# Nanobody variants against adenylyl-sulfate kinase

The starting design is a 113-residue nanobody against adenylyl-sulfate kinase from Hyphomicrobiales.

Target sequence: MKVLIMGLPNSGKTFLAKKIAEILKVPNINADALRQMCNDWEFSEAGRERQSERMAMIANYENQRNDYVICDFVCPTRKTREIFKAGFVIWMDTSRPCKYPDTIKIFENPKKFDYRVTAFDDADVEKIIIKLLERKNTKIRKS

Starting design: QVQLQESGGGLVQAGGSLRLSCAASGNVSSINLIGWYRQAPGKEREFVAAILNTGSTLYADSVKGRFTISRDNAKNTVYLQMNSLKPEDTAVYYCASNGGKYWGQGTQVTVSS

Predicted starting complex, target first:
């Protein structure tokens, strides 16, 4: 299952992603790290769509060998979320300040999500883990 | 490098009780969570219960109030106490570590009416 942690920059996405990935012992894919690796820092509509395509490709690859893949990126628009095709959406809707006016301007609040974080604390990590474990997998695995 | 071994399955009448055990060995310090799952014939594997290394517990709605998960850290063993058993609890029960990285081989639980 591809787990999308989306929201504005500085909303706490990366901290949450690291915590969940550590507990579940699963891959954590960070979008800024991927932009660095690809040397692609274009934030146009086309650049955001390319980034969502790259994130989806890597997440799909990792999902073949992991029950969960934690994906940490802004994913600001309906189109970028449609390209990614998450199995579980976490919306970081925190009141933390964002210093990127271009991102705020284009950001579309999701209408479809599985968990919303408004005041992030440690209890959210455990509640999210519970919901992920309760979510039925479409594929059953044995070790 | 974690091995998980389930035990304690068997045949029991409806309303009865069983206690399942999941013994962990190998790199047990890498385990942050142990979960129980079950699979009935012709059905998908479903979540039952889990215990985190913090001691926090969680349960599927279908087993709340009937099942209790607990841990003995000295034995590296997680227990599932199953009370008020129903025929629909009949399944192979598996324990798994973390996000399903390691799985046991399963133990059969059969609840007769």

All structures and binding effects here come from computation rather than experiment. Numbering is sequential along each chain and follows no antibody scheme.

The binder sits across two target helices. At one, CDR1 Asn32 and CDR3 Gly99 hydrogen-bond to the backbone of target Glu22 and Leu24 respectively, while binder Asn98 rests against target Leu24 and Lys25. At the other, CDR2 Ser56 hydrogen-bonds to target Glu126, and CDR2 Leu58 meets target Ile130. Framework Phe47 covers target Leu133 and Glu134, and framework Arg45 reaches target Ile140.

## 1. S30D

Binder Ser30, in CDR1, only grazes Lys25 in a target loop. Provided S30D is present, the binder's hold on the target is predicted to tighten.

Asp30 forms a salt bridge with that lysine, which probably outweighs the loss of the backbone hydrogen bond between binder Gly99 and target Leu24. This variant becomes the running best.

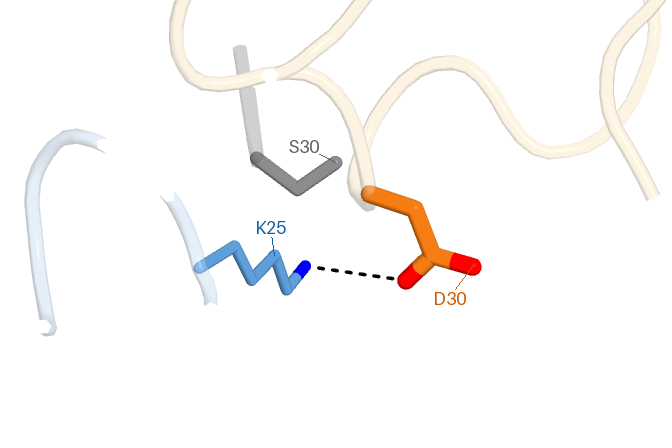
S30D beside target Lys25, with the old side chain gray, the new one orange and the target residue blue. Only one of the repeated predictions is pictured each time, with dashes for its possible hydrogen bonds; the description keeps to bonds found in a majority of the models.

## 2. N32Y+L52I+G99R

Binder Asn32 bonds to the target's Glu22 backbone and leans on its Lys25. Binder Leu52, in CDR2, meets target Ile23, and Gly99 skims target Asp67, Tyr68 and Leu133. The computed verdict on N32Y+L52I+G99R is reduced binding.

Tyr32 and Arg99 bond to the backbone of target Leu24 and Arg65 respectively, and Ile52 keeps leucine's contact. However, the binder shifts, perhaps to fit the larger side chains, losing its Asp30 salt bridge and Leu58 packing.

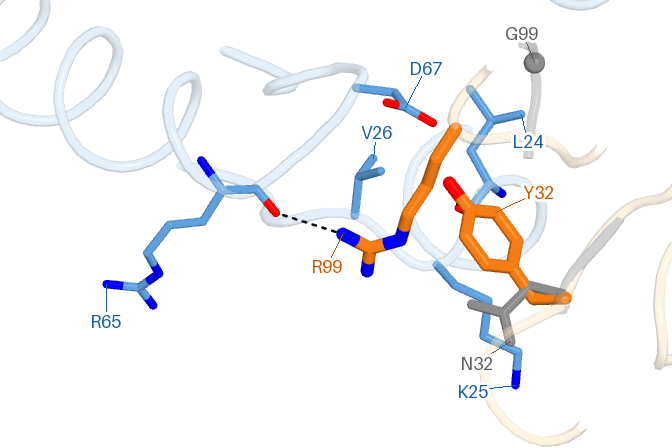
G99R and N32Y near target Leu24, Lys25, Arg65 and Asp67, with the old binder overlaid on the new pose.

## 3. S29M+G99D

Binder Ser29, in CDR1, brushes target Lys25, and Gly99 lies near target Asp67. Engineered into the running best, S29M+G99D loosens predicted binding.

Met29 finds no lasting contact. Asp99 rests against target Tyr68 but brings a negative charge close to target Asp67, a likely penalty. The binder's Asp30 salt bridge and Leu58 packing disappear, although its Lys64 pairs with target Glu126.

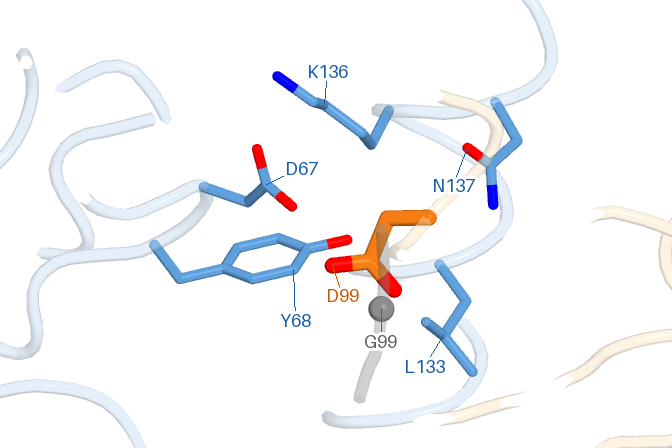
G99D among target Asp67, Tyr68, Leu133, Lys136 and Asn137.

## 4. S29Q+S56Y

Binder Ser29 lightly touches target Lys25, and Ser56 hydrogen-bonds to target Glu126. For variant S29Q+S56Y, modelled affinity is lower than that of the running best.

Gln29 has no steady partner, while Tyr56 keeps the hydrogen bond and adds contact with target Ile23. The binder moves, gaining framework hydrogen bonds that apparently fail to repay the loss of its Asp30 salt bridge and Leu58 packing.

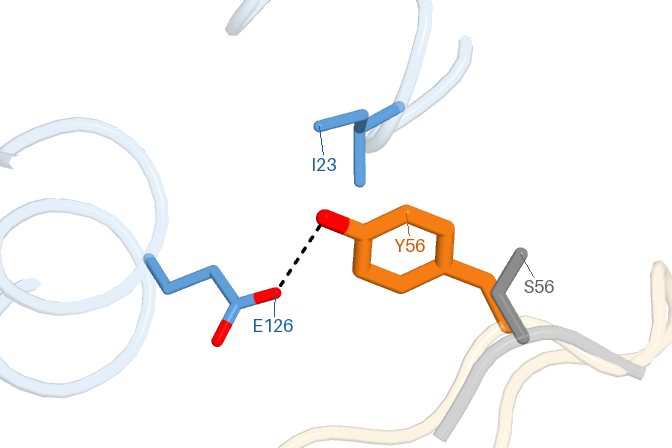
S56Y with target Ile23 and Glu126, the old binder superimposed on the new pose.

## 5. D30E+A50T+L52Y

Binder Asp30 pairs with target Lys25. In CDR2, Ala50 grazes target Leu133 and Leu52 rests on target Ile23. The binder is altered by D30E+A50T+L52Y, and its predicted grip is thereby greatly loosened.

No reliable pose emerges, so new contacts cannot be read. Crowding against the target helices is possible, but no single substitution can be blamed.

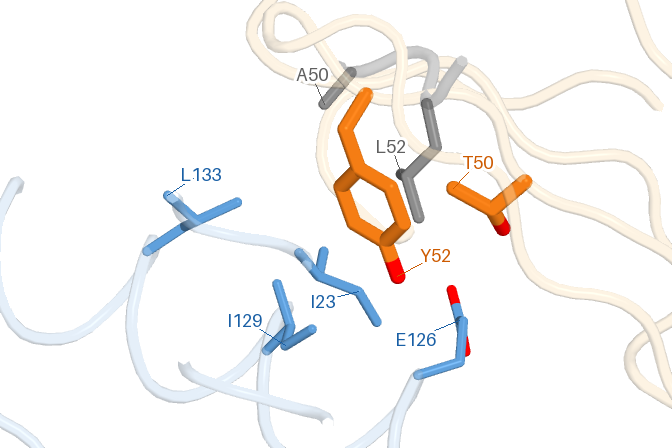
L52Y and A50T with target Ile23, Glu126, Ile129 and Leu133.

## 6. D30W+A50W

Binder Asp30 supplies the salt bridge to target Lys25, and the small Ala50 sits near target Leu133. With D30W+A50W present, the binder's hold is expected to loosen sharply.

The binder's placement becomes uncertain. Tryptophan cannot replace aspartate's charge, and it may be too large for position 50.

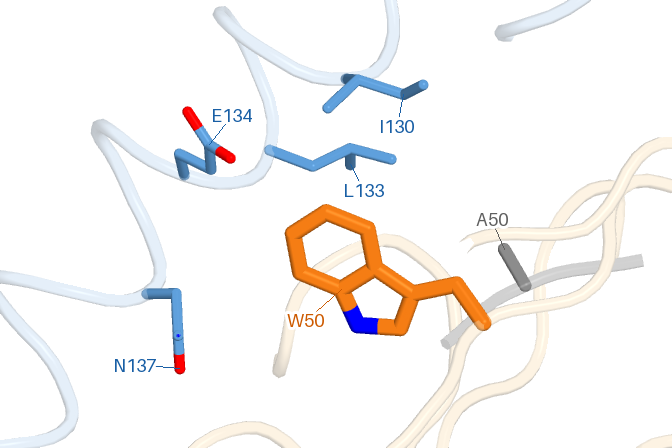
A50W with target Ile130, Leu133, Glu134 and Asn137.

## 7. D30S+I34M+T57L

Binder Asp30 engages target Lys25, whereas Ile34 in CDR1 and Thr57 in CDR2 make no lasting target contact. The verdict on D30S+I34M+T57L is reduced predicted binding.

The complex is not modelled with confidence. Restoring serine undoes the gain of variant 1, which could explain the decline, though the other substitutions may contribute.

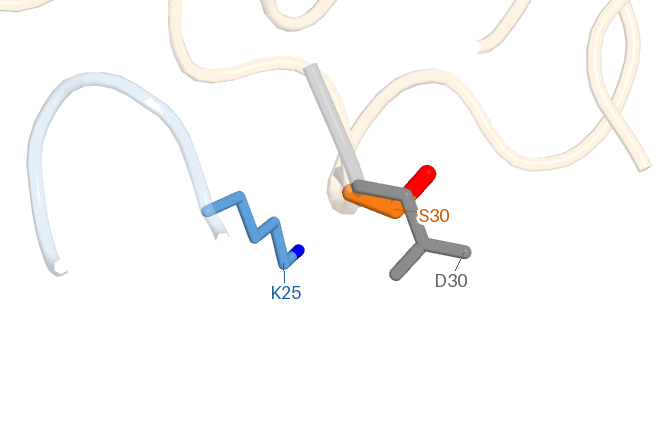
D30S near target Lys25, with the variant placed on the earlier design's pose.

## 8. D30K+N53E

Binder Asp30 offsets the charge of target Lys25, while Asn53 in CDR2 has no steady target partner. Introduced into the running best, D30K+N53E greatly weakens computed binding.

There is no dependable pose to inspect. Lysine at position 30 would plausibly turn attraction into repulsion, and the part played by Glu53 is unknown.

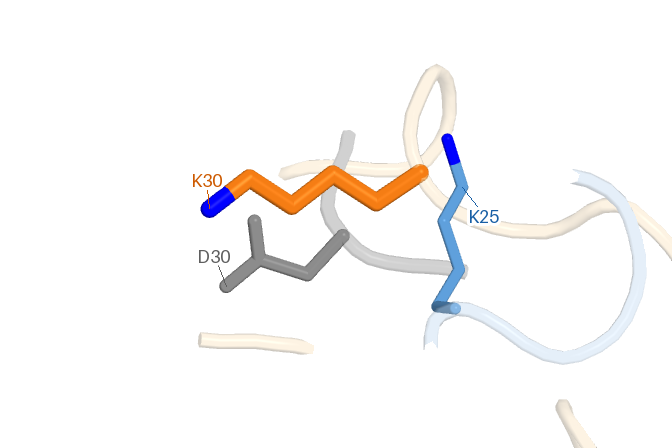
D30K beside target Lys25.

## 9. N32V+N98G+G99F

Binder Asn32 bonds to the target's Glu22 backbone, Asn98 lies against target Lys25, and Gly99 skims target Asp67, Tyr68 and Leu133. Variant N32V+N98G+G99F has far lower predicted affinity than the running best.

Its binding position is unresolved. Valine lacks a hydrogen-bonding side chain, glycine gives up packing and phenylalanine needs much more room, so any of them could be responsible.

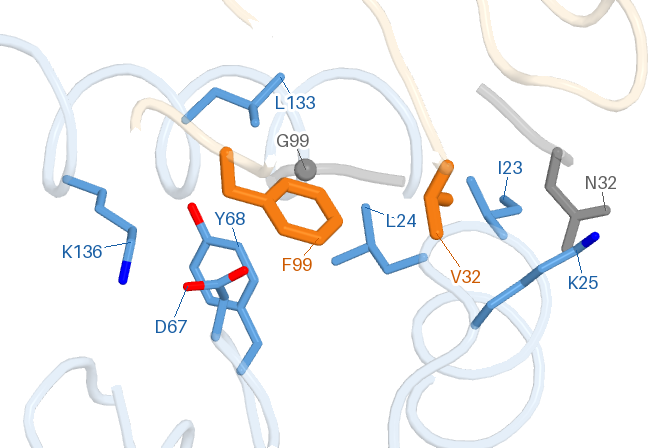
G99F and N32V with target Ile23, Leu24, Lys25, Asp67, Tyr68 and Leu133.

## 10. L52F

Binder Leu52 makes a hydrophobic contact with target Ile23. The binder is altered by L52F alone, and its modelled grip becomes much looser.

No trustworthy pose results. Here the loss traces to one substitution, perhaps because the rigid ring fits poorly among its present neighbours, but no contacts are available to confirm this.

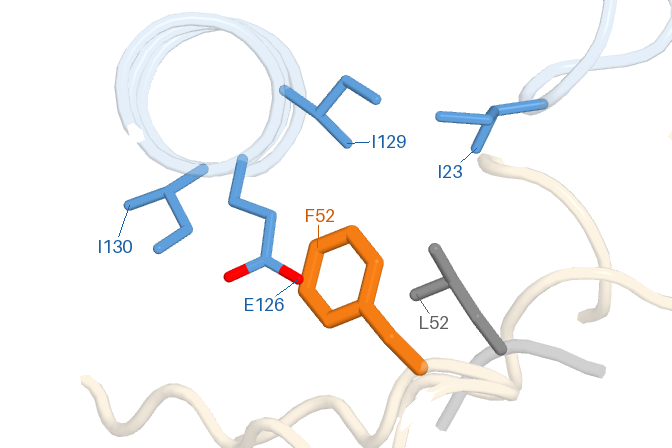
L52F with target Ile23, Glu126, Ile129 and Ile130.

## 11. S29Q+D30Y+N32W

Binder Ser29, Asp30 and Asn32 surround target Lys25, with Asn32 also bonding to the target's Glu22 backbone. Provided S29Q+D30Y+N32W is present, the predicted hold slackens greatly.

The binder cannot be placed reliably. Trading small polar side chains for large aromatics probably sacrifices the salt bridge and hydrogen bond. The running best still carries only S30D.

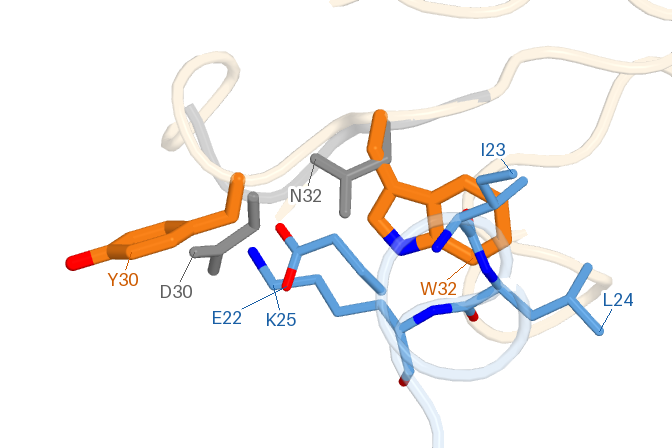
N32W and D30Y near target Glu22, Ile23, Leu24 and Lys25, with the variant overlaid on the earlier design's pose.

## 12. S29W+S56K+G100R

Binder Ser29 brushes target Lys25, Ser56 hydrogen-bonds to target Glu126, and Gly100 in CDR3 just reaches target Asp67. The computed verdict on S29W+S56K+G100R is greatly improved binding.

Lys56 forms a salt bridge with target Glu126. Arg100 forms one with target Asp67 and hydrogen-bonds to target Tyr68 and the backbone of target Leu133 and Arg135. Binder Gly99 regains its backbone bond, while Trp29 makes no steady contact. Long, positive side chains reaching acidic partners are a plausible explanation, though no substitution is isolated. All three enter the running best.

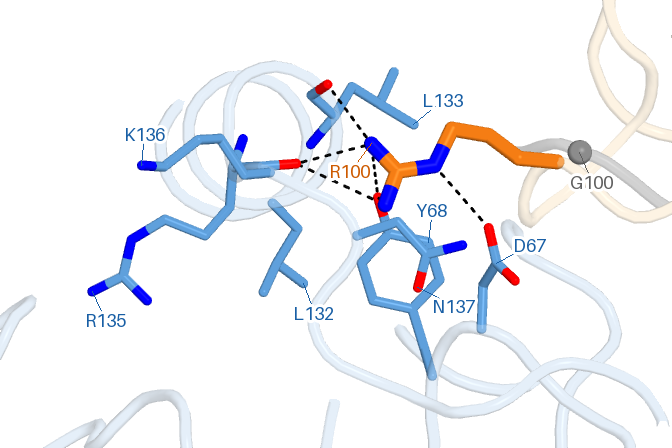
G100R with target Asp67, Tyr68, Leu133, Arg135 and their neighbours.

## 13. L33N+G99D

Binder Leu33, in CDR1, rests on target Leu133, and Gly99 shares a backbone hydrogen bond with target Leu24. Engineered into the running best, L33N+G99D sharply loosens predicted binding.

Asn33 loses the hydrophobic contact, and Asp99 again approaches the like charge of target Asp67, despite bonding to target Tyr68. The binder shifts and loses the polar contacts of its Asp30 and Asn32. Repulsion and lost packing probably both contribute.

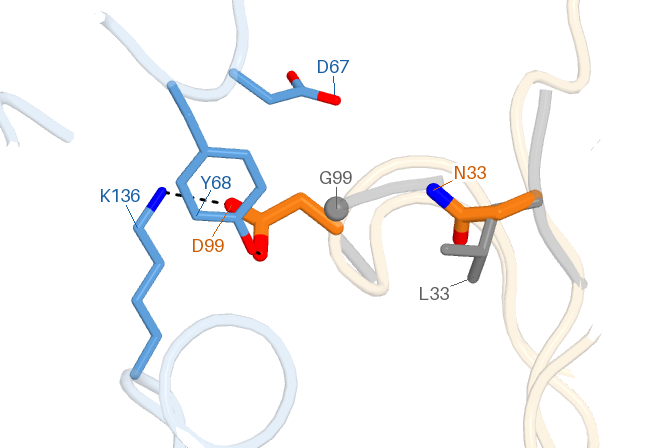
G99D and L33N with target Asp67, Tyr68 and Lys136, the old binder overlaid on the new pose.

## 14. L52F+L58F

Binder Leu52 touches target Ile23, and Leu58 lies against target Ile129 and Ile130. For variant L52F+L58F, predicted affinity is higher than that of the running best.

Phe52 spans both helices, contacting target Ile23, Glu126, Ile129 and Ile130, while Phe58 covers target Glu126 and Ile130. Binder Thr54 and Asn32 gain hydrogen bonds to target Glu126 and the Ile23 backbone respectively, although binder Asp30 loses its salt bridge. Broader packing likely helps. Since L52F alone fares badly in variant 10, its fit appears to depend on Phe58, the substitutions of variant 12, or both. This variant becomes the running best.

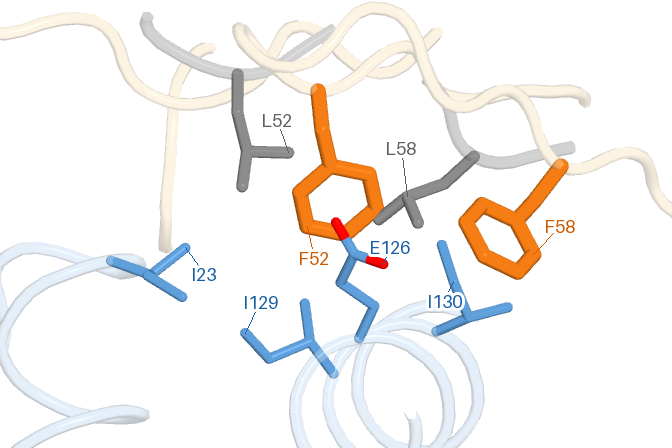
L52F and L58F with target Ile23, Glu126, Ile129 and Ile130.

## 15. D30S+K56S+R100G

Binder Asp30 now only grazes target Lys25, while Lys56 and Arg100 pair with target Glu126 and Asp67. The binder is altered by D30S+K56S+R100G, restoring the starting residues there. Its predicted grip stays about as it was.

Ser56 hydrogen-bonds to target Glu126, while Ser30 and Gly100 make only glancing contact. The salt bridges and the binder's Gly99 backbone bond vanish, but binder Glu44 and Lys101 settle against target Thr138 and Lys25. The charged residues seem dispensable as a group here, perhaps because the phenylalanines now secure the pose. The running best is retained.

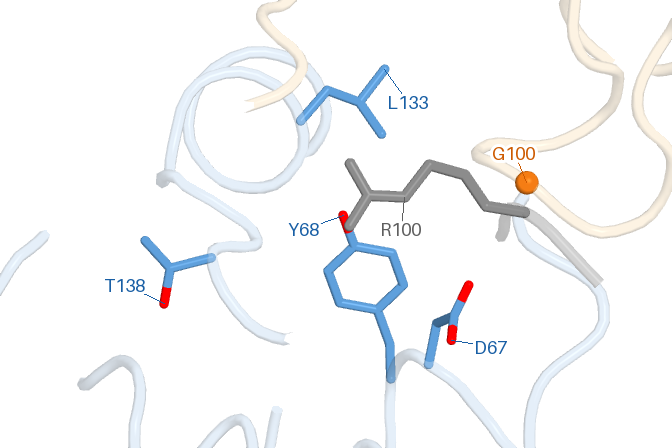
R100G with target Asp67, Tyr68, Leu133 and Thr138.

## The best design and what the target favors

The overall best is variant 14, carrying S29W+S30D+L52F+S56K+L58F+G100R. Its interface is confidently modelled, and its predicted binding is far better than the starting design's.

Final sequence: QVQLQESGGGLVQAGGSLRLSCAASGNVWDINLIGWYRQAPGKEREFVAAIFNTGKTFYADSVKGRFTISRDNAKNTVYLQMNSLKPEDTAVYYCASNGRKYWGQGTQVTVSS

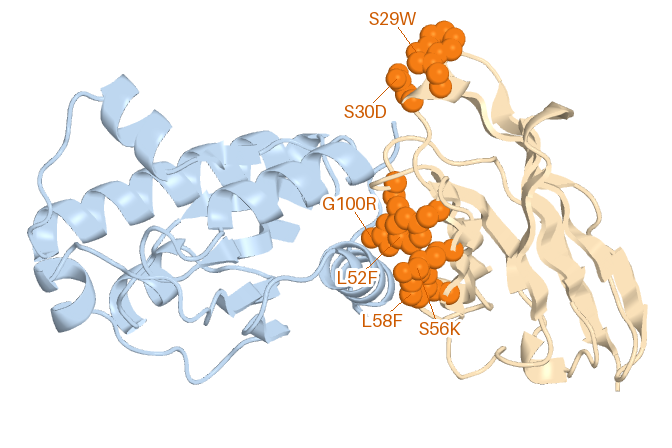
The whole final complex, with the target pale blue, the binder pale orange and side chains that differ from the start as orange spheres.

The predictions favor hydrophobic cover over target Ile23, Ile129, Ile130 and Leu133. Binder Phe47, Phe52 and Phe58 supply it, though Phe52 is favored only in the company of other substitutions. Alongside, binder Asn32 and Gly99 hydrogen-bond to the target backbone from Glu22 to Leu24, and framework Arg45 and Trp103 rest on target Ile140.

Polar partners complete the modelled interface: Thr54 and lysine or serine at binder position 56 for target Glu126, and Arg100 for target Asp67 and Tyr68. Binder Asp30 helps early on by pairing with target Lys25, but once the phenylalanines are present, Asp30, Lys56 and Arg100 can revert together with little predicted change.

The predictions disfavor variants that replace binder Asn32 or Gly99, enlarge Ala50, or put an acid beside target Asp67, although each of these is seen only in combination with other substitutions. They also disfavor new contacts that come at the cost of shifting the binder and breaking its established ones.